# Nanobody substitutions against a DUF5405 family protein

The nanobody covers a patch of β-strands on a DUF5405 family protein from Enterobacterales. Its CDR2 and CDR3 loops lie along one largely hydrophobic strand, with CDR1 near a neighbouring tyrosine and a helix bordering the site.

Target sequence: MRLDIDDRYAITRYKDDYVLNAITSGEHGEPRLAVLAIYQTRVELVSDLLNHATRRAGLADIPALIAETQRLAELCQRAFALPTL

Starting nanobody: QVQLVESGGGSVQAGGSLRLSCAASGTTSSGFMYGWFRQAPGKEREGVAALSDIGGAPYYADSVKGRFTVSLDNAKNTVYLQMNSLKPEDTALYYCAAKRLRRGRVDPFGGYDYWGQGTQVTVSA

Predicted structure:
């Protein structure tokens, strides 16, 4: 099972765990998944993904940070069918 | 219980190629990450390449990117390191290593529990 969050992140399963992957380019430009972390629950994965993505963006603009957080939260909701907060 | 046996080392002139093999036993359950490391005389051991058996892209040190390729043959339980365009500075004792993947952040070059004996690679100018 593979669930793409956006063009940067995909989620896979390993046994009962959730695997967060970065979508990267291989040496020859082919798309590949690079394992970033393994989580026991969907909540842990989503929580860590939101923290990682917003910190990585380096957003100094509060409106831009809010917009990015809302965008990622909606993508995660669609990917996992999570209820609207 | 995990055992790793390297082979394929040897001597080659600069610009040449070698393929290292690492036969793994005791890893019948998936969930392992495999790494290749190297240590030259008088230097610290360094990570070269790694990949997991749960999928995903390989990881490479910058010094070998574009020249080395790591791969895993699950049917043979064997990890390979294809080394092309070899340079004298690639001369080292090469180790295969393995670790079980655990919950949390994945460090592709840290926390390895199982190590092979090493295979020597010598690149002459």
């Amino acid at each position: 099972m593979r669930l793409d969050i956006d063009d940067r992140y995909a989620i896979t399963r390993y046994k009962d765990d959730y695997v967060l992957n970065a979508i990267t380019s291989g040496e020859h430009g082919e798309p590949r998944l690079a394992v970033l972390a393994i989580y026991q629950t969907r909540v842990e994965l989503v929580s860590d993904l939101l923290n990682h993505a917003t910190r990585r963006a380096g957003l100094a603009d509060i409106p831009a940070l809010i917009a990015e957080t809302q965008r990622l939260a909606e993508l995660c909701q669609r990917a996992f069918a999570l209820p609207t907060l | 219980q995990v055992q790793l046996v390297e082979s394929g080392g040897g001597s080659v002139q600069a610009g040449g190629s070698l393929r290292l093999s690492c036969a793994a036993s005791g890893t019948t359950s998936s969930g392992f990450m495999y790494g290749w490391f190297r240590q030259a005389p008088g230097k610290e051991r360094e990570g070269v390449a790694a990949l997991s058996d749960i999928g995903g892209a390989p990881y490479y040190a910058d010094s070998v990117k574009g020249r080395f390729t790591v791969s895993l043959d699950n049917a043979k339980n064997t990890v390979y390191l294809q080394m092309n365009s070899l340079k004298p500075e690639d001369t080292a004792l090469y180790y295969c290593a393995a670790k079980r993947l655990r919950r949390g952040r994945v460090d592709p070059f840290g926390g390895y529990d199982y190590w092979g004996q090493g295979t020597q690679v010598t690149v002459s100018a």

All structures and binding outcomes here come from computation, not measurement. Numbering is sequential along each chain, without an antibody scheme. Substitutions are in the nanobody, and each variant is compared with the baseline, the best design so far.

## Gly56Asp + Ala57Thr + Val106Leu

Gly56Asp + Ala57Thr + Val106Leu is predicted to strengthen binding and becomes the baseline. In CDR2, Asp56 turns a marginal contact into packing on target Arg32 and hydrogen bonds with target Leu33. Thr57 keeps alanine's backbone pairing and adds hydrogen bonds to target Thr24 and Leu33. In CDR3, Leu106 still pairs with target Leu36. The added polar bonds may help, though no substitution is isolated.

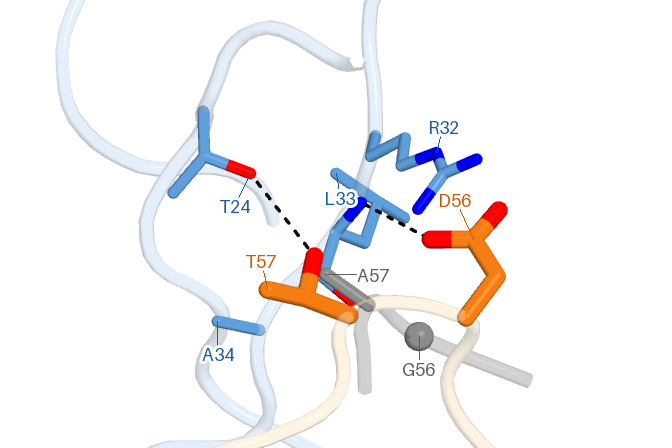
Ala57Thr and Gly56Asp beside target Thr24, Arg32, Leu33 and Ala34, with old side chains gray, new ones orange and target residues blue. Throughout, dashed lines are the polar contacts of just the one model drawn; the text goes by what most predictions agree on, which may be fewer bonds.

## Ser30Gly + Gly104Leu + Leu106Phe

Ser30Gly + Gly104Leu + Leu106Phe is predicted to impair binding severely, leaving no reliable pose. In the baseline, the backbones of CDR1 Ser30 and CDR3 Gly104 and Leu106 bond to target Tyr14, Ile38 and Leu36, respectively. Bulkier CDR3 side chains might crowd that pairing.

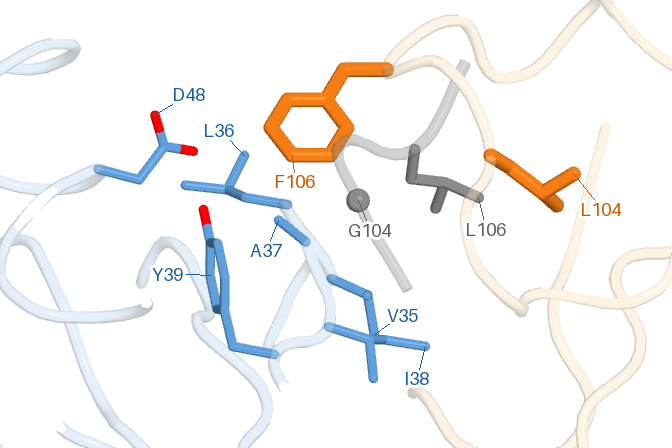
Leu106Phe and Gly104Leu, overlaid on the baseline pose, beside target Val35 to Tyr39.

## Arg105Tyr

With Arg105Tyr, the modelled interface improves, giving a new baseline. CDR3 gives up a salt bridge to target Asp48 and contacts with target His52, while the tyrosine only grazes target Leu36. The pose shifts: nanobody Ser52, Thr57 and Tyr59 gain contacts with target Leu33 to Val35, as Gly31 and Asp56 lose some of theirs. The benefit may come from this reseating.

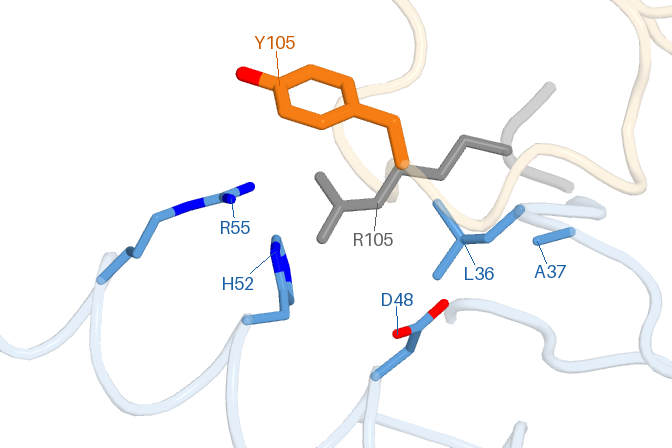
Arg105Tyr near target Leu36, Asp48 and His52.

## Ile54Thr

Ile54Thr is predicted to diminish binding sharply, and no convincing pose emerges. CDR2 Ile54 packs on target Tyr14, Val19 and Val35. Threonine, smaller and polar, probably fits this hydrophobic cluster poorly.

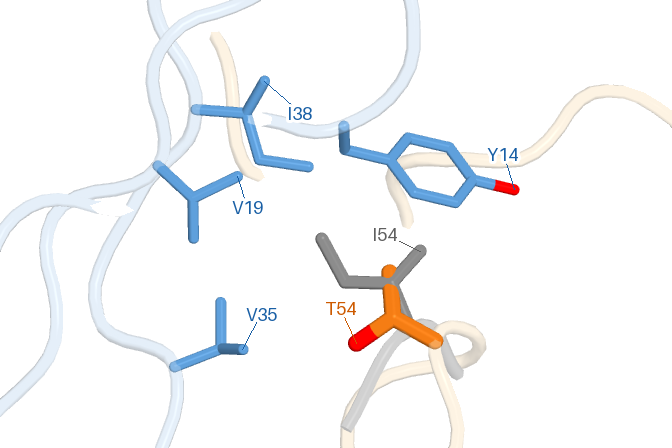
Ile54Thr beside target Tyr14, Val19 and Val35.

## Ser30Asn + Tyr105Leu

Under Ser30Asn + Tyr105Leu, the modelled interface deteriorates markedly. Asn30 loses serine's hydrogen bond to target Tyr14, and Leu105 remains peripheral. The pose shifts, dropping CDR2 contacts gained with Arg105Tyr. Either substitution could be responsible.

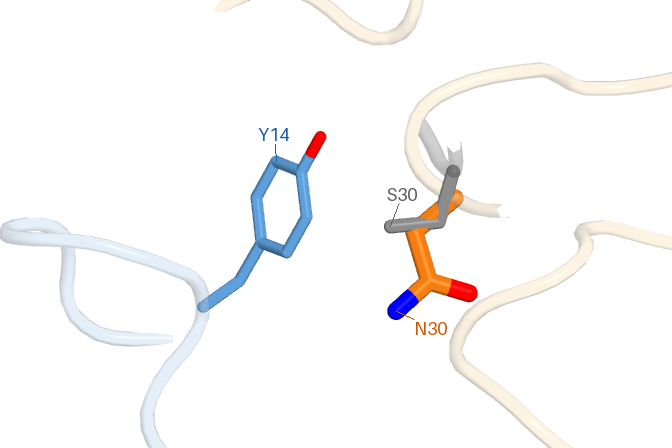
Ser30Asn near target Tyr14, with the baseline overlaid on the new pose.

## Leu101Ile

Leu101Ile is predicted to be very damaging. CDR3 Leu101 packs on target Val35, Ala37 and Ile38 and pairs with the Ile38 backbone. Isoleucine keeps only the Ile38 packing, in a shifted pose. Branching close to the backbone may prevent a snug fit against the strand.

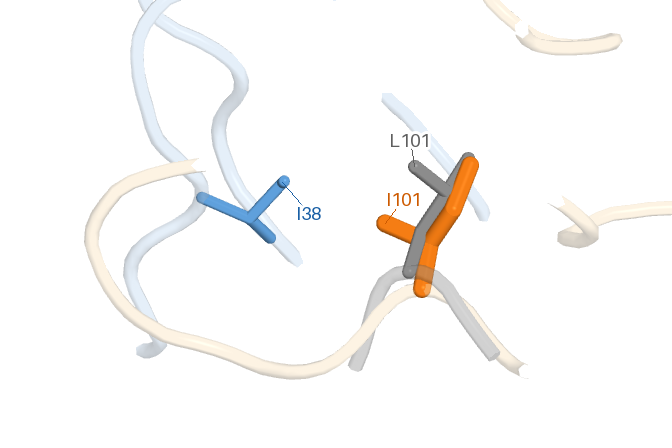
Leu101Ile near target Ile38, with the baseline overlaid on the new pose.

## Ile54Met + Arg102Gln

Ile54Met + Arg102Gln is predicted to weaken binding greatly, with no dependable pose. Methionine changes the shape presented to the hydrophobic cluster. Neutral glutamine cannot reproduce the salt bridge from CDR3 Arg102 to target Asp17. Their effects cannot be separated.

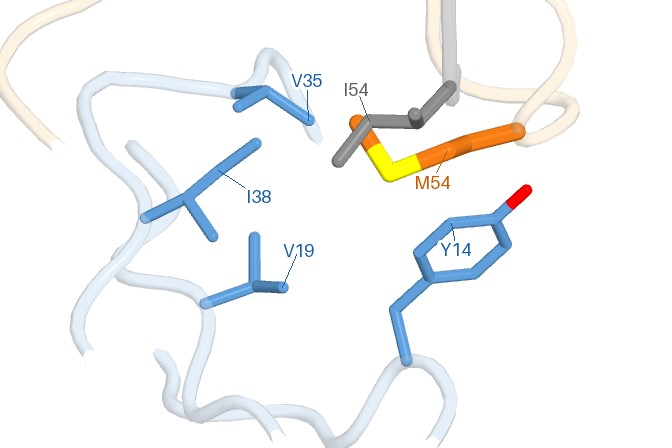
Ile54Met beside target Tyr14, Val19 and Val35.

## Ser30Gln + Leu101Val + Arg102Phe

For Ser30Gln + Leu101Val + Arg102Phe, the modelled interface deteriorates drastically and the placement is uncertain. Three contacts are at stake together: serine's bond to target Tyr14, leucine's strand packing and arginine's salt bridge. Valine shares isoleucine's early branching, so it may fit poorly for the same reason.

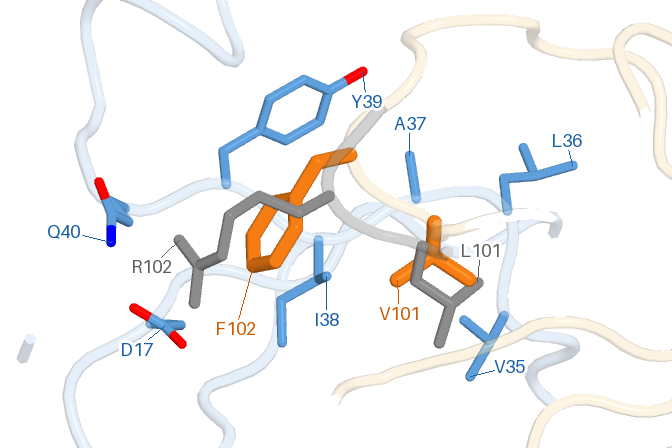
Leu101Val and Arg102Phe beside target Asp17 and Val35 to Gln40.

## Thr57Ile

Thr57Ile is predicted to impair binding heavily. Isoleucine still packs on target Arg32, Leu33 and Ala34 and pairs backbones with Leu33, but lacks the hydroxyl that bonds to that residue's backbone. The pose shifts, and nanobody Ser52 and Tyr59 lose strand contacts. The hydroxyl may help seat CDR2.

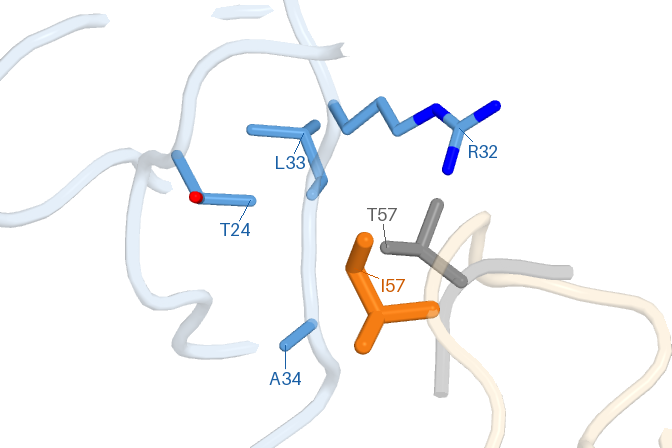
Thr57Ile beside target Thr24, Arg32, Leu33 and Ala34.

## Gly31Arg + Tyr105Glu

Gly31Arg + Tyr105Glu is predicted to boost binding, and both substitutions carry forward. Where CDR1 glycine makes no stable contact, arginine packs on target Tyr14 and Ile38. Glu105 remains peripheral, and nanobody Pro108 gains packing on target Leu36. Arginine's long side chain plausibly contributes, but the pair is only tested together.

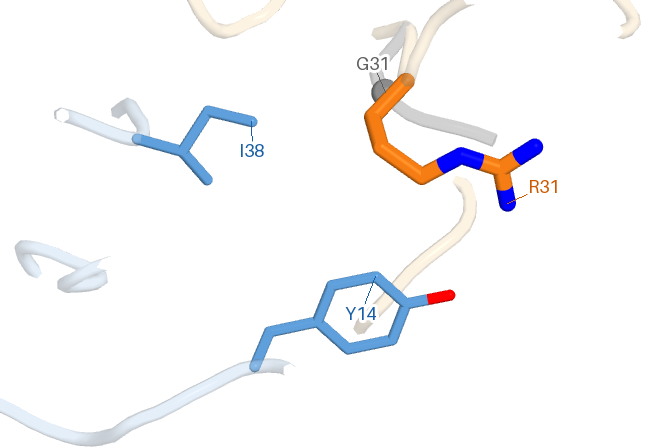
Gly31Arg beside target Tyr14 and Ile38.

## Arg31Tyr

Arg31Tyr is predicted to weaken binding. Both side chains pack on target Tyr14 and Ile38, so the contacts do not explain the difference. Arginine's flexibility or charge may suit the site better.

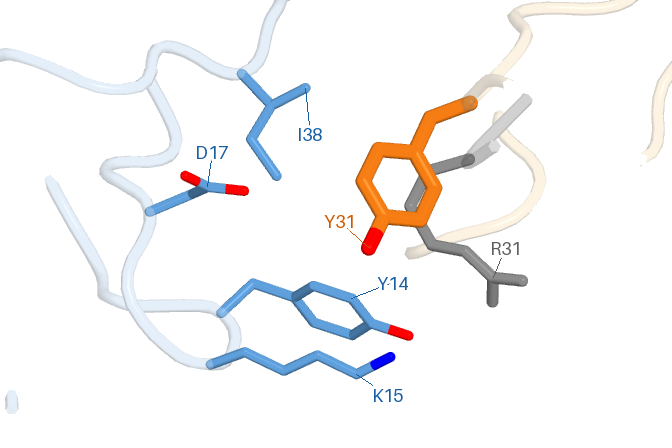
Arg31Tyr near target Tyr14, Lys15, Asp17 and Ile38.

## Glu105Ser

Glu105Ser is predicted to be tolerated, without displacing the baseline. Either residue just brushes target Leu36, suggesting that the negative charge matters little. Nanobody Leu106 picks up packing on target Asp48.

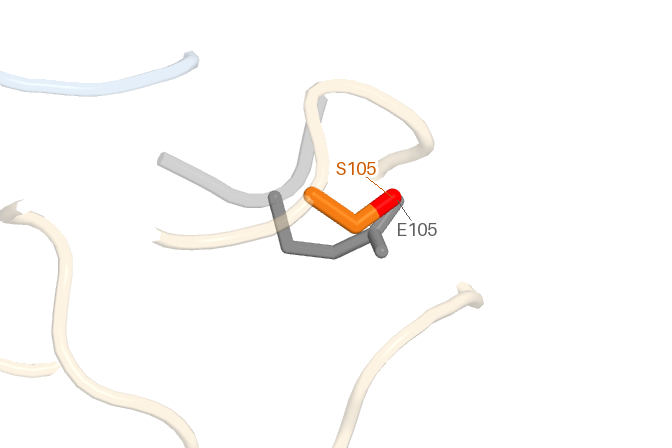
Glu105Ser, with no target residue near enough to draw.

## Leu106Pro

Leu106Pro leaves predicted binding essentially unchanged, so leucine stays. Proline retains leucine's packing on target Leu20 and His52, adds target Leu36 and Asp48, and makes a backbone hydrogen bond to His52. These extra contacts bring no evident gain.

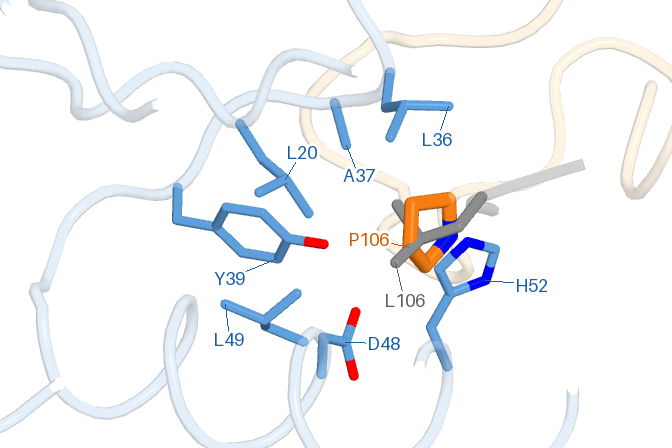
Leu106Pro beside target Leu20, Leu36, Asp48 and His52.

## Thr57Leu

Thr57Leu is predicted to diminish binding. Leucine extends the packing to target Thr24 but loses the hydrogen bond to the target Leu33 backbone. As with isoleucine, hydrophobic bulk seems a poor exchange for the hydroxyl.

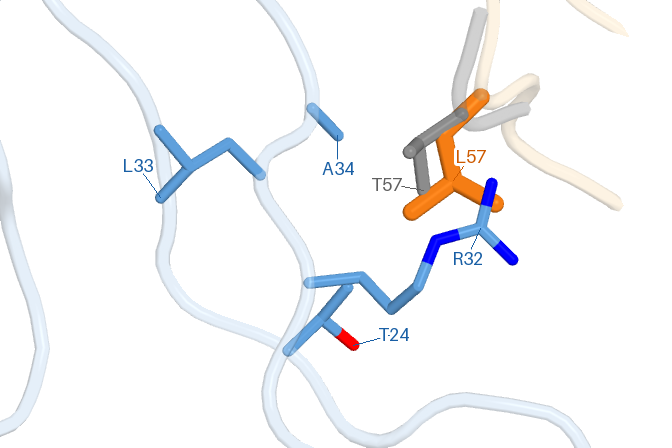
Thr57Leu beside target Thr24, Arg32, Leu33 and Ala34.

## Ile54Val + Leu106Ile + Pro108Lys

Ile54Val + Leu106Ile + Pro108Lys is predicted to be highly damaging, yielding no trustworthy pose. Valine offers the hydrophobic cluster less bulk, isoleucine reshapes the side chain facing target Leu20 and His52, and lysine puts a charge where proline packs on target Leu36. Any could contribute.

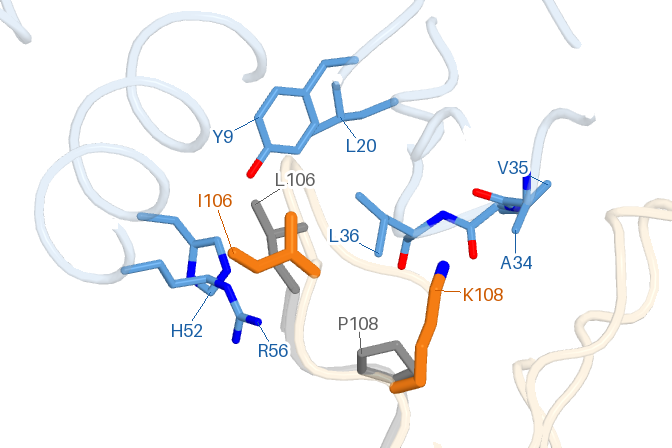
Leu106Ile and Pro108Lys, overlaid on the baseline pose, near target Leu20, Leu36 and His52.

## Ile54Thr

On the baseline carrying Arg31 and Glu105, Ile54Thr is again predicted to weaken binding severely, without a credible pose. The added CDR1 packing apparently cannot replace isoleucine's contacts with target Tyr14, Val19 and Val35.

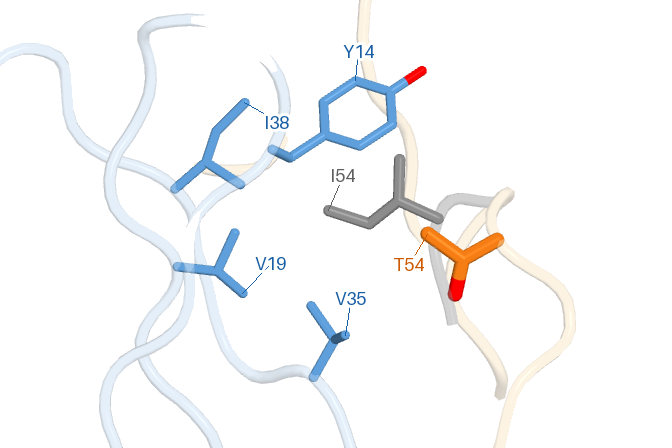
Ile54Thr, overlaid on the baseline pose, beside target Tyr14, Val19 and Val35.

## Final design and target preferences

The best design carries Gly31Arg + Gly56Asp + Ala57Thr + Arg105Glu + Val106Leu. It is predicted to bind far better than the starting nanobody, with moderate confidence in the modelled interface.

Final nanobody: QVQLVESGGGSVQAGGSLRLSCAASGTTSSRFMYGWFRQAPGKEREGVAALSDIGDTPYYADSVKGRFTVSLDNAKNTVYLQMNSLKPEDTALYYCAAKRLRRGELDPFGGYDYWGQGTQVTVSA

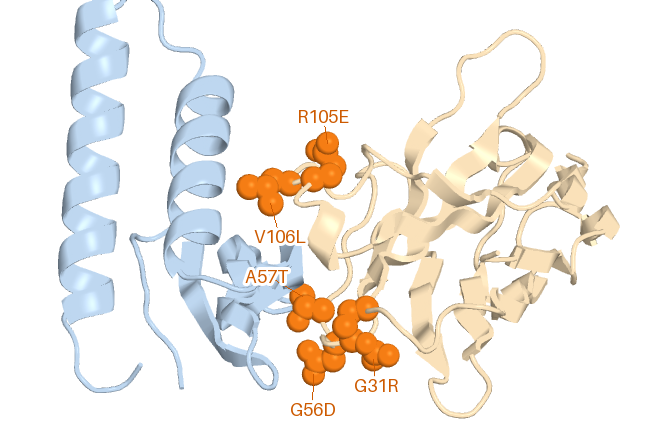
The final complex, with the target pale blue, the nanobody pale orange and side chains that differ from the start as orange spheres.

The predictions favor closely fitted hydrophobic side chains around target Val35: nanobody Ile54, which also meets target Tyr14 and Val19, and nanobody Leu101, which also meets target Ala37 and Ile38. Nanobody position 57 suits a small hydroxyl-bearing residue that bonds to the target Leu33 backbone, with Ser52 and Tyr59 supporting it along the strand. At position 31, arginine is preferred to tyrosine. Nanobody Arg102 is worth keeping opposite target Asp17, although it is never changed alone. There is more freedom at nanobody position 105, which accepts glutamate or serine, and at 106, which accepts leucine or proline.

The predictions argue against polar threonine at 54, β-branching at 101 and larger hydrophobic side chains at 57. Against this target, even a conservative swap can disturb the modelled fit.